The target is the betaproteobacterial UPF0250 protein KA049_00085: MTTPNNPPSALEELMEFPCDFNLKVMGYNQPELVSEVCAIIAANCSDFDPEGNVTTRASSSAKYVALTVMMRAESKAQLDVIYQALHNHPLVKITL

The starting binder is a 118-residue nanobody: QVQLVQSGGGLVQAGGSLRLSCAASVRGSIPDFMGWYRQAPGKQRELVADINIYGKTHYADSGKGRFTISRDNAKNTVYLQMNRLKPEDTAVYYCHAMVMGPDGEEAWGQGTQVTVSS

In silico complex, binder last:
Amino acid sequence: MTTPNNPPSALEELMEFPCDFNLKVMGYNQPELVSEVCAIIAANCSDFDPEGNVTTRASSSAKYVALTVMMRAESKAQLDVIYQALHNHPLVKITL
Amino acid sequence: QVQLVQSGGGLVQAGGSLRLSCAASVRGSIPDFMGWYRQAPGKQRELVADINIYGKTHYADSGKGRFTISRDNAKNTVYLQMNRLKPEDTAVYYCHAMVMGPDGEEAWGQGTQVTVSS
């Protein structure tokens, strides 16, 4: 019943993997935003379905698009890769 | 709900500097990103600069190299330092903030006039 003797990082300490995870991303409302975000997720998640696991909503000004991505998170390392790639994407404003 | 109060602006001669400030209320969530738009007579409102809660910045080409956006998270305030101002920078400047929630809350400041004389 005991976990391994090495405590996880702060993110892993708050989460038990694998788990269902809702990734929230907002970026500029440009044609490529959704497909490029989905490509980052698909490269790092098995069984990701962009048609069934992504919802989008334009901001009130229509200048931004928010994505909610339902994904299966397998590890902190996986999430760190995804967050870093999104952070570096020129169309992405913020990830949560 | 986010409310934005702007300060700064006014009349300045070409080559001069101005600093705009925008304070966000903290009754709810802290804005995930904030920024500045401007609207000159006869033109559409355009992005000038923005900064997210982690400090990632973006600048429109028109002010790149002359304008600097910064954020004080303790005060929930964003600043736009505008140097080497030109007459074409004359516009109403609007603070903008976004909070990512289920409905995505967007807020705009009241606007401040910046006038750059030649």

The site lies mostly on the target's strands, including M26, Y28, R57, Y64, K93 and I94, and takes in its S59–S61 loop and H87 on a helix. Numbering is sequential along each chain, with no antibody scheme. All structures and binding effects here are computer predictions rather than measurements.

The first candidate is M98F, in CDR3, and its predicted effect is negative. M98 rests against target M26, while the phenylalanine version cannot be placed reliably. A rigid ring may be too bulky here.

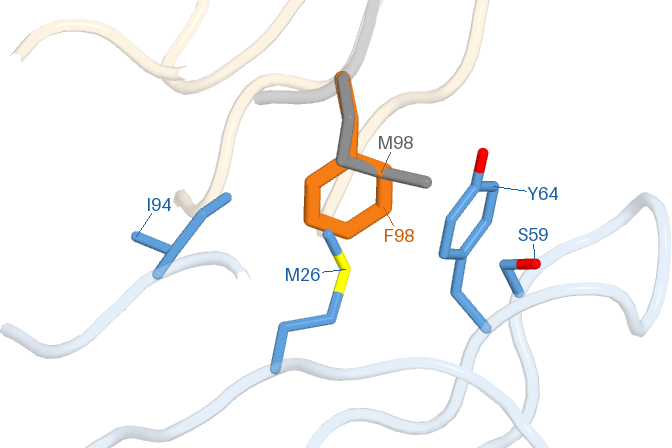
M98F near target M26, Y64 and I94, with the old side chain gray, the new one orange and target residues blue. Throughout, dashed lines are the polar contacts of just the one model drawn; some don't hold up in repeat predictions, and the text doesn't count them.

With P102E, also in CDR3, the modelled interface improves, making this the best design so far. The proline's backbone hydrogen-bonds to target R57, which the glutamate only grazes, so the contacts do not explain the gain.

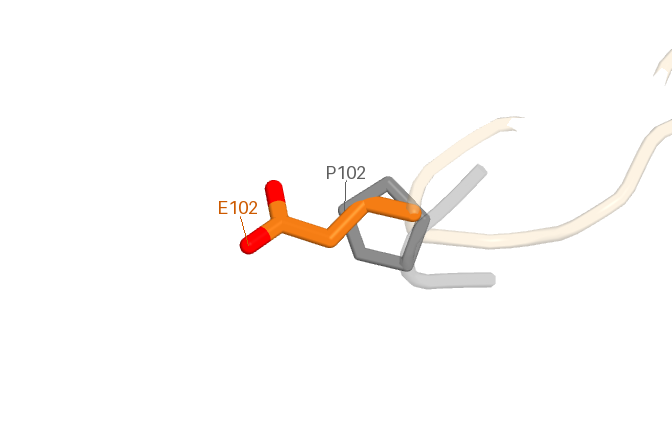
P102E, with no target residue close enough to draw.

Building on P102E, the CDR3 pair D103E/E106T has a strongly negative predicted effect. D103 makes a backbone hydrogen bond to target R57, and E106 bonds to the side chains and backbone of target S60 and S61. The candidate has no dependable binding geometry. Threonine may be too short to reach the serines, but either substitution could be responsible.

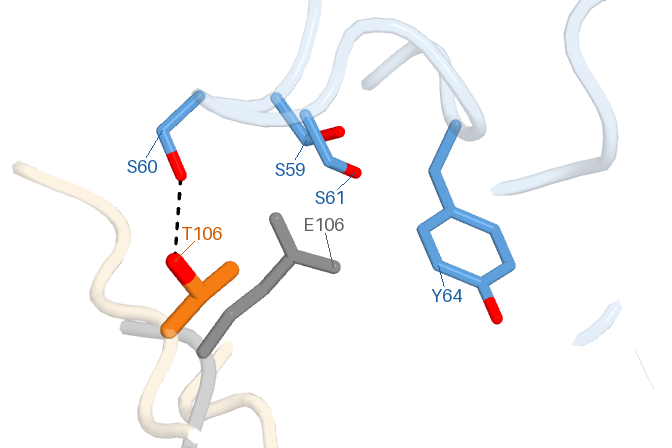
E106T beside target S59, S60, S61 and Y64.

In CDR2, D50W/K56Y makes the modelled interface deteriorate sharply. D50 forms a salt bridge with target K93 and a hydrogen bond with target Y28, while K56 bonds to the target backbone at H87, H89 and V92. No convincing complex emerges, perhaps because large aromatics cannot reproduce these polar links.

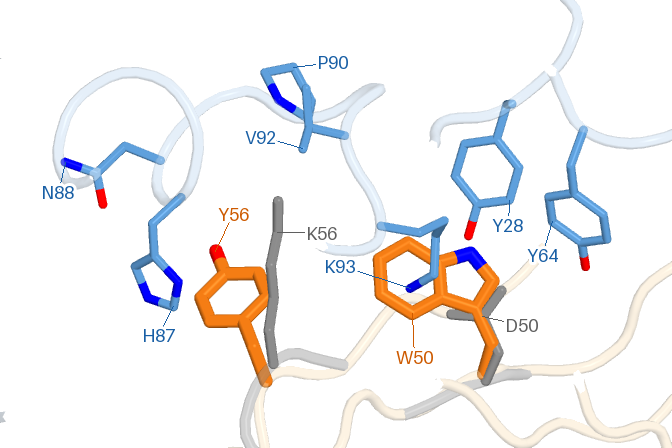
D50W/K56Y laid onto the earlier design's pose, near target Y28, H87, V92 and K93.

The predicted effect of Y54L, in the same loop, is strongly negative. Y54 lies against target I94, and with leucine the binder's placement becomes uncertain. Hydrophobicity alone seems insufficient.

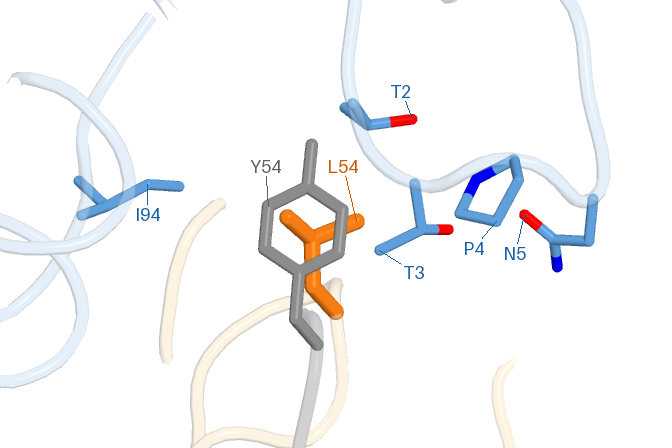
Y54L with target I94 and T2 through N5.

D50Q causes a large deterioration in the modelled interface. Glutamine could still hydrogen-bond to target Y28, but it is longer than aspartate and has no charge to offer target K93. Either difference might explain why no clear binding mode appears.

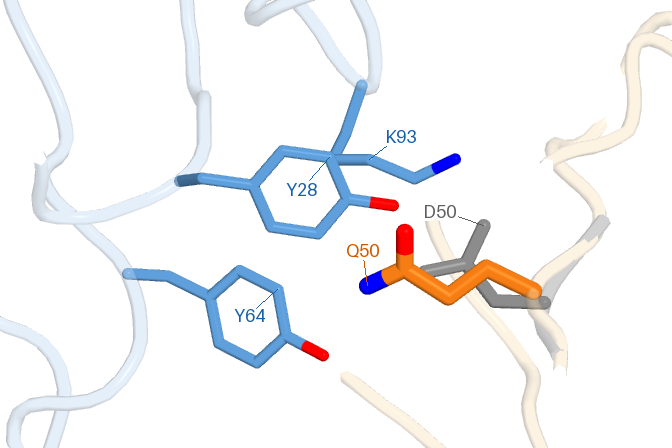
D50Q overlaid on the earlier design's pose, with target Y28, Y64 and K93.

For Y54M, the predicted effect is heavily negative. Tyrosine's contact with target I94 gives way to an unresolved arrangement. Since neither leucine nor flexible methionine stands in for it, the ring or its hydroxyl probably matters.

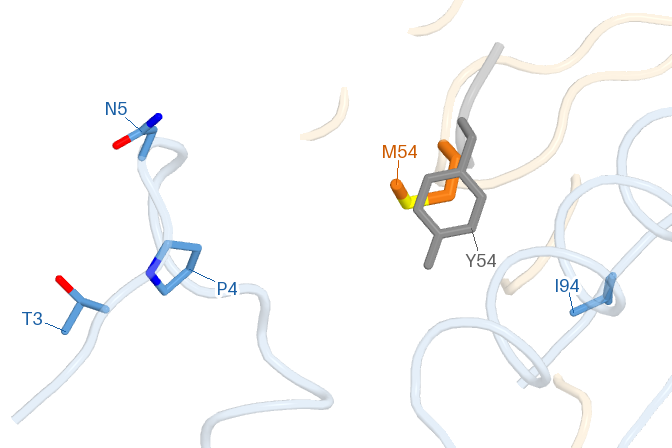
Y54M with target T3, P4, N5 and I94.

With H58D, in CDR2, the modelled interface deteriorates badly. Histidine both touches and hydrogen-bonds to target Y28, whereas the aspartate candidate finds no trustworthy fit. A short carboxylate is probably a poor replacement for a ring against that tyrosine.

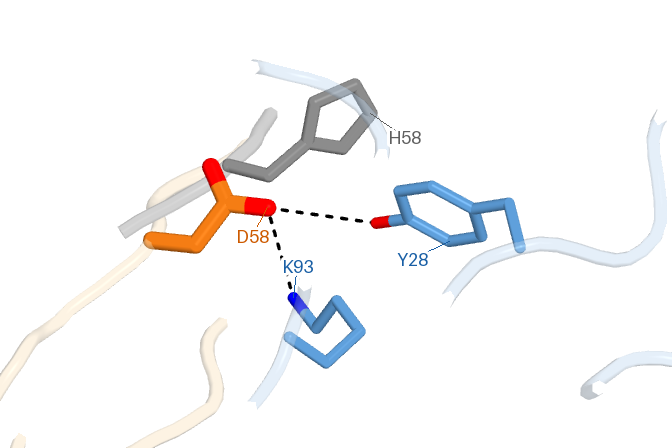
H58D beside target Y28 and K93.

N52G, another CDR2 substitution, has a large negative predicted effect. N52 hydrogen-bonds to the backbone of target K93 and leans on target I94. Glycine removes that side chain and may loosen the loop, and the binder's position is left in doubt.

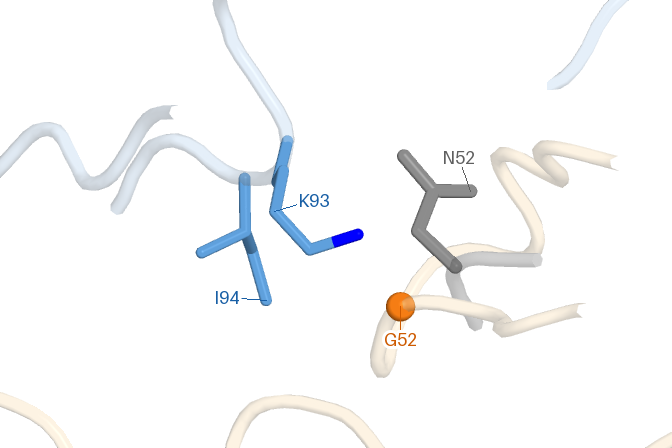
N52G next to target K93 and I94.

Back in CDR3, E106F makes the modelled interface deteriorate steeply. Phenylalanine cannot accept the hydrogen bonds that glutamate takes from target S60 and S61, a likely reason the candidate lacks a credible placement.

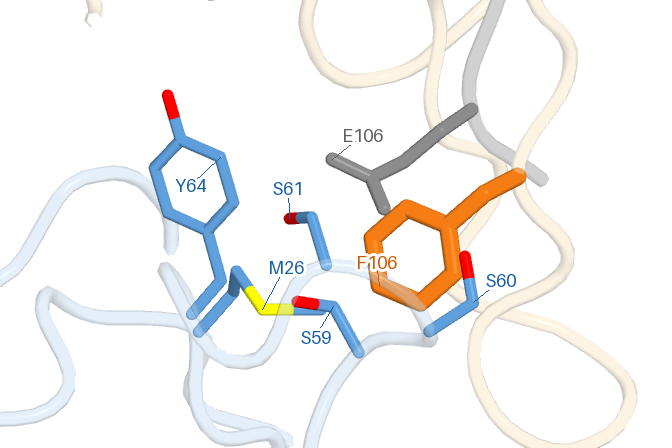
E106F with target S59, S60, S61 and Y64.

With M98L/G104L, both in CDR3, the modelled interface improves greatly, and the pair joins P102E in the best design so far. L98 keeps the contacts that methionine has at this stage, with target M26 and Y64. Where G104 only brushes target R57, L104 nestles among target M26, A58, S59, Y64, V65 and A66. Filling this largely nonpolar patch plausibly drives the gain, though neither substitution is tested alone.

Elsewhere, binder G101 and E102 gain backbone hydrogen bonds to target R57. Binder F33 loses touch with target I94, and D50 loses its packing and salt bridge with target K93.

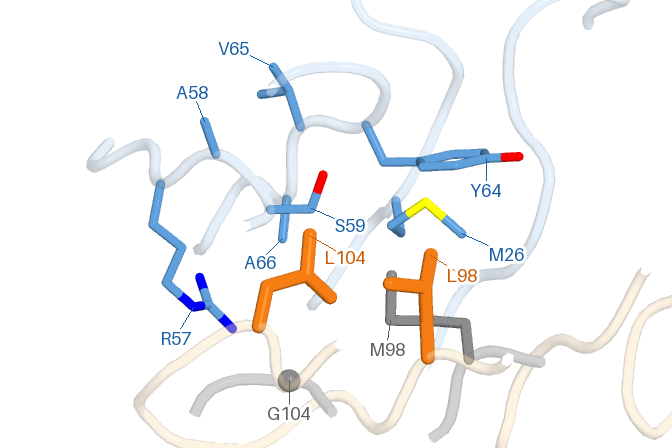
M98L/G104L among target M26, A58, S59, Y64, V65 and A66.

Adding G101T in CDR3 leaves the modelled interface essentially unchanged. Either residue bonds to target R57 through its backbone, which may explain the tolerance. Binder F33 and M100 gain contact with target I94 as N52 and Y54 lose it, and L104 slips off target A58. Glycine stays.

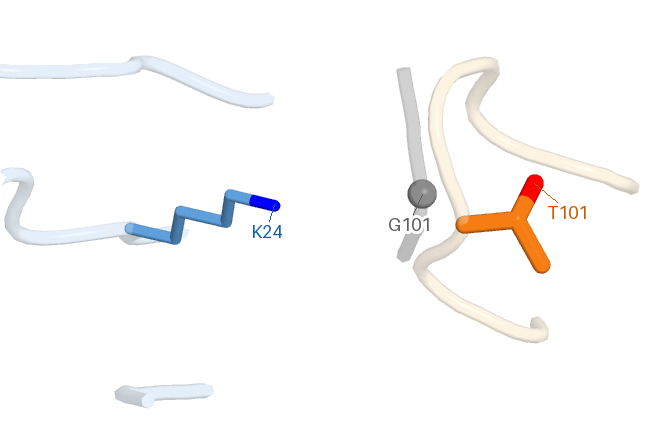
G101T near target K24.

The predicted effect of L104E is severely negative. Leucine's snug fit around target M26, Y64 and A66 is replaced by no reliable arrangement, probably because burying a charge there is costly.

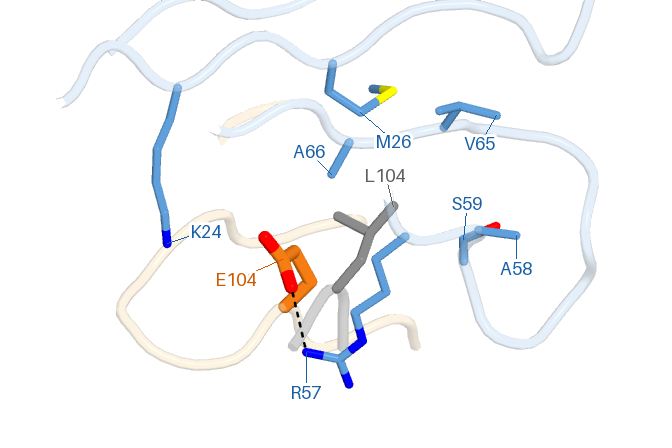
L104E with target M26, R57, A58, V65 and A66.

E102L is about neutral in the prediction, so glutamate is kept. Both residues make the backbone hydrogen bond to target R57. This suggests the earlier gain from P102E owes more to removing proline than to adding charge.

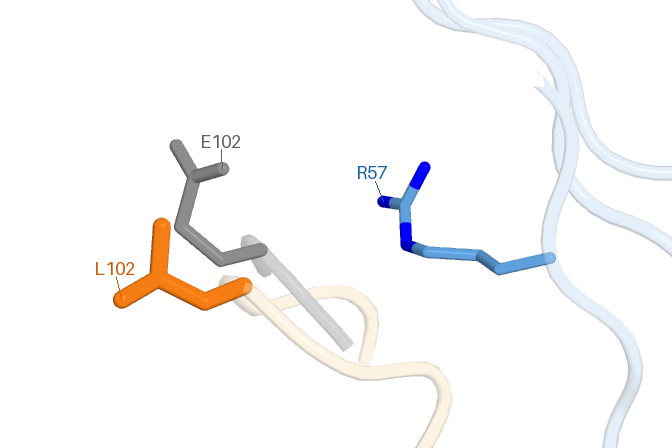
E102L beside target R57.

With E106L, the modelled interface deteriorates drastically. Leucine's side chain cannot hydrogen-bond to target S60 and S61, and the complex is again poorly defined. Together with the phenylalanine result, this points to a need for glutamate's polar tip.

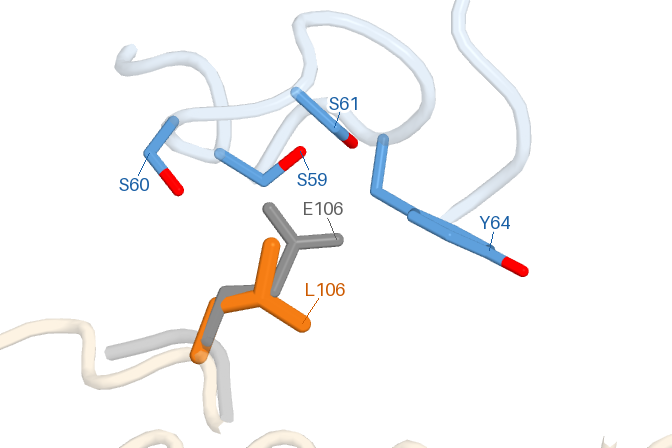
E106L laid onto the earlier design's pose, by target S59, S60, S61 and Y64.

M100V, in CDR3, has a positive predicted effect and is carried forward. Valine retains methionine's contacts with target K24, M26 and L96 and gives up target V25. The contacts alone do not explain the benefit, though a compact, branched side chain may steady the loop.

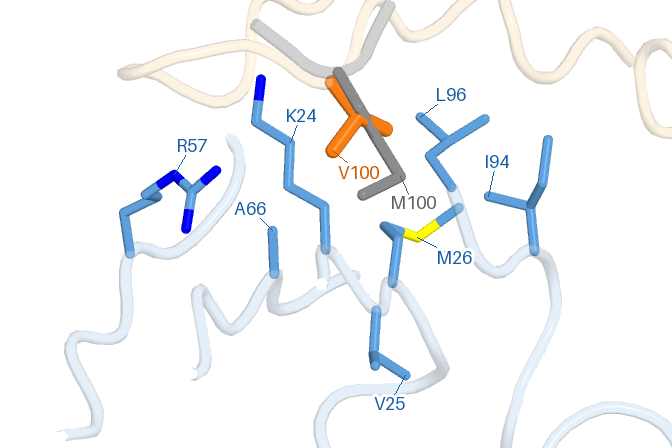
M100V among target K24, V25, M26 and L96.

The best design overall is M98L/M100V/P102E/G104L, with a confidently modelled interface predicted to be far better than the starting one: QVQLVQSGGGLVQAGGSLRLSCAASVRGSIPDFMGWYRQAPGKQRELVADINIYGKTHYADSGKGRFTISRDNAKNTVYLQMNRLKPEDTAVYYCHALVVGEDLEEAWGQGTQVTVSS

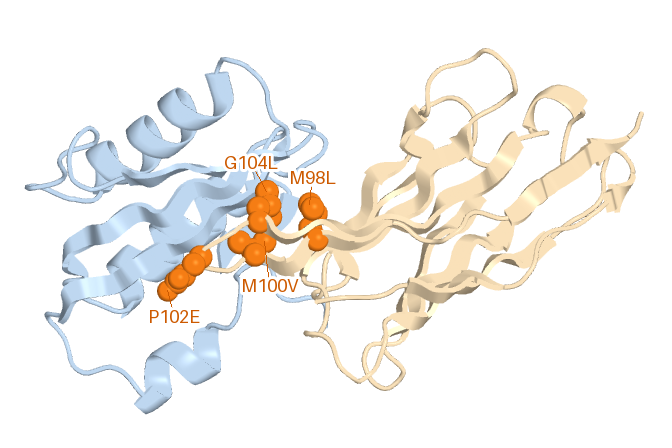
The final complex, with the target pale blue, the binder pale orange and the side chains that differ from the start as orange spheres.

Against this target, the predictions favor aliphatic CDR3 side chains around target M26: leucine at binder positions 98 and 104, both also touching target Y64, and valine at 100. Beside them, they favor glutamate at binder 106 to hydrogen-bond with the target's serine loop. Binder positions 101 and 102 meet target R57 through their backbones and allow some variety, though proline is less favored at 102.

In CDR2, the predictions favor the original residues: D50 near target K93, N52 on that lysine's backbone, Y54 by target I94 and H58 against target Y28. Some of these contacts come and go without penalty, so the residues may also help shape the loop. Binder K56 reaches the backbone of target H87 but is never changed alone.

The binder changes to avoid, on these predictions, are phenylalanine at 98, a negative charge at 104, nonpolar side chains at 106, and stripping CDR2 of its rings or polar partners for the target.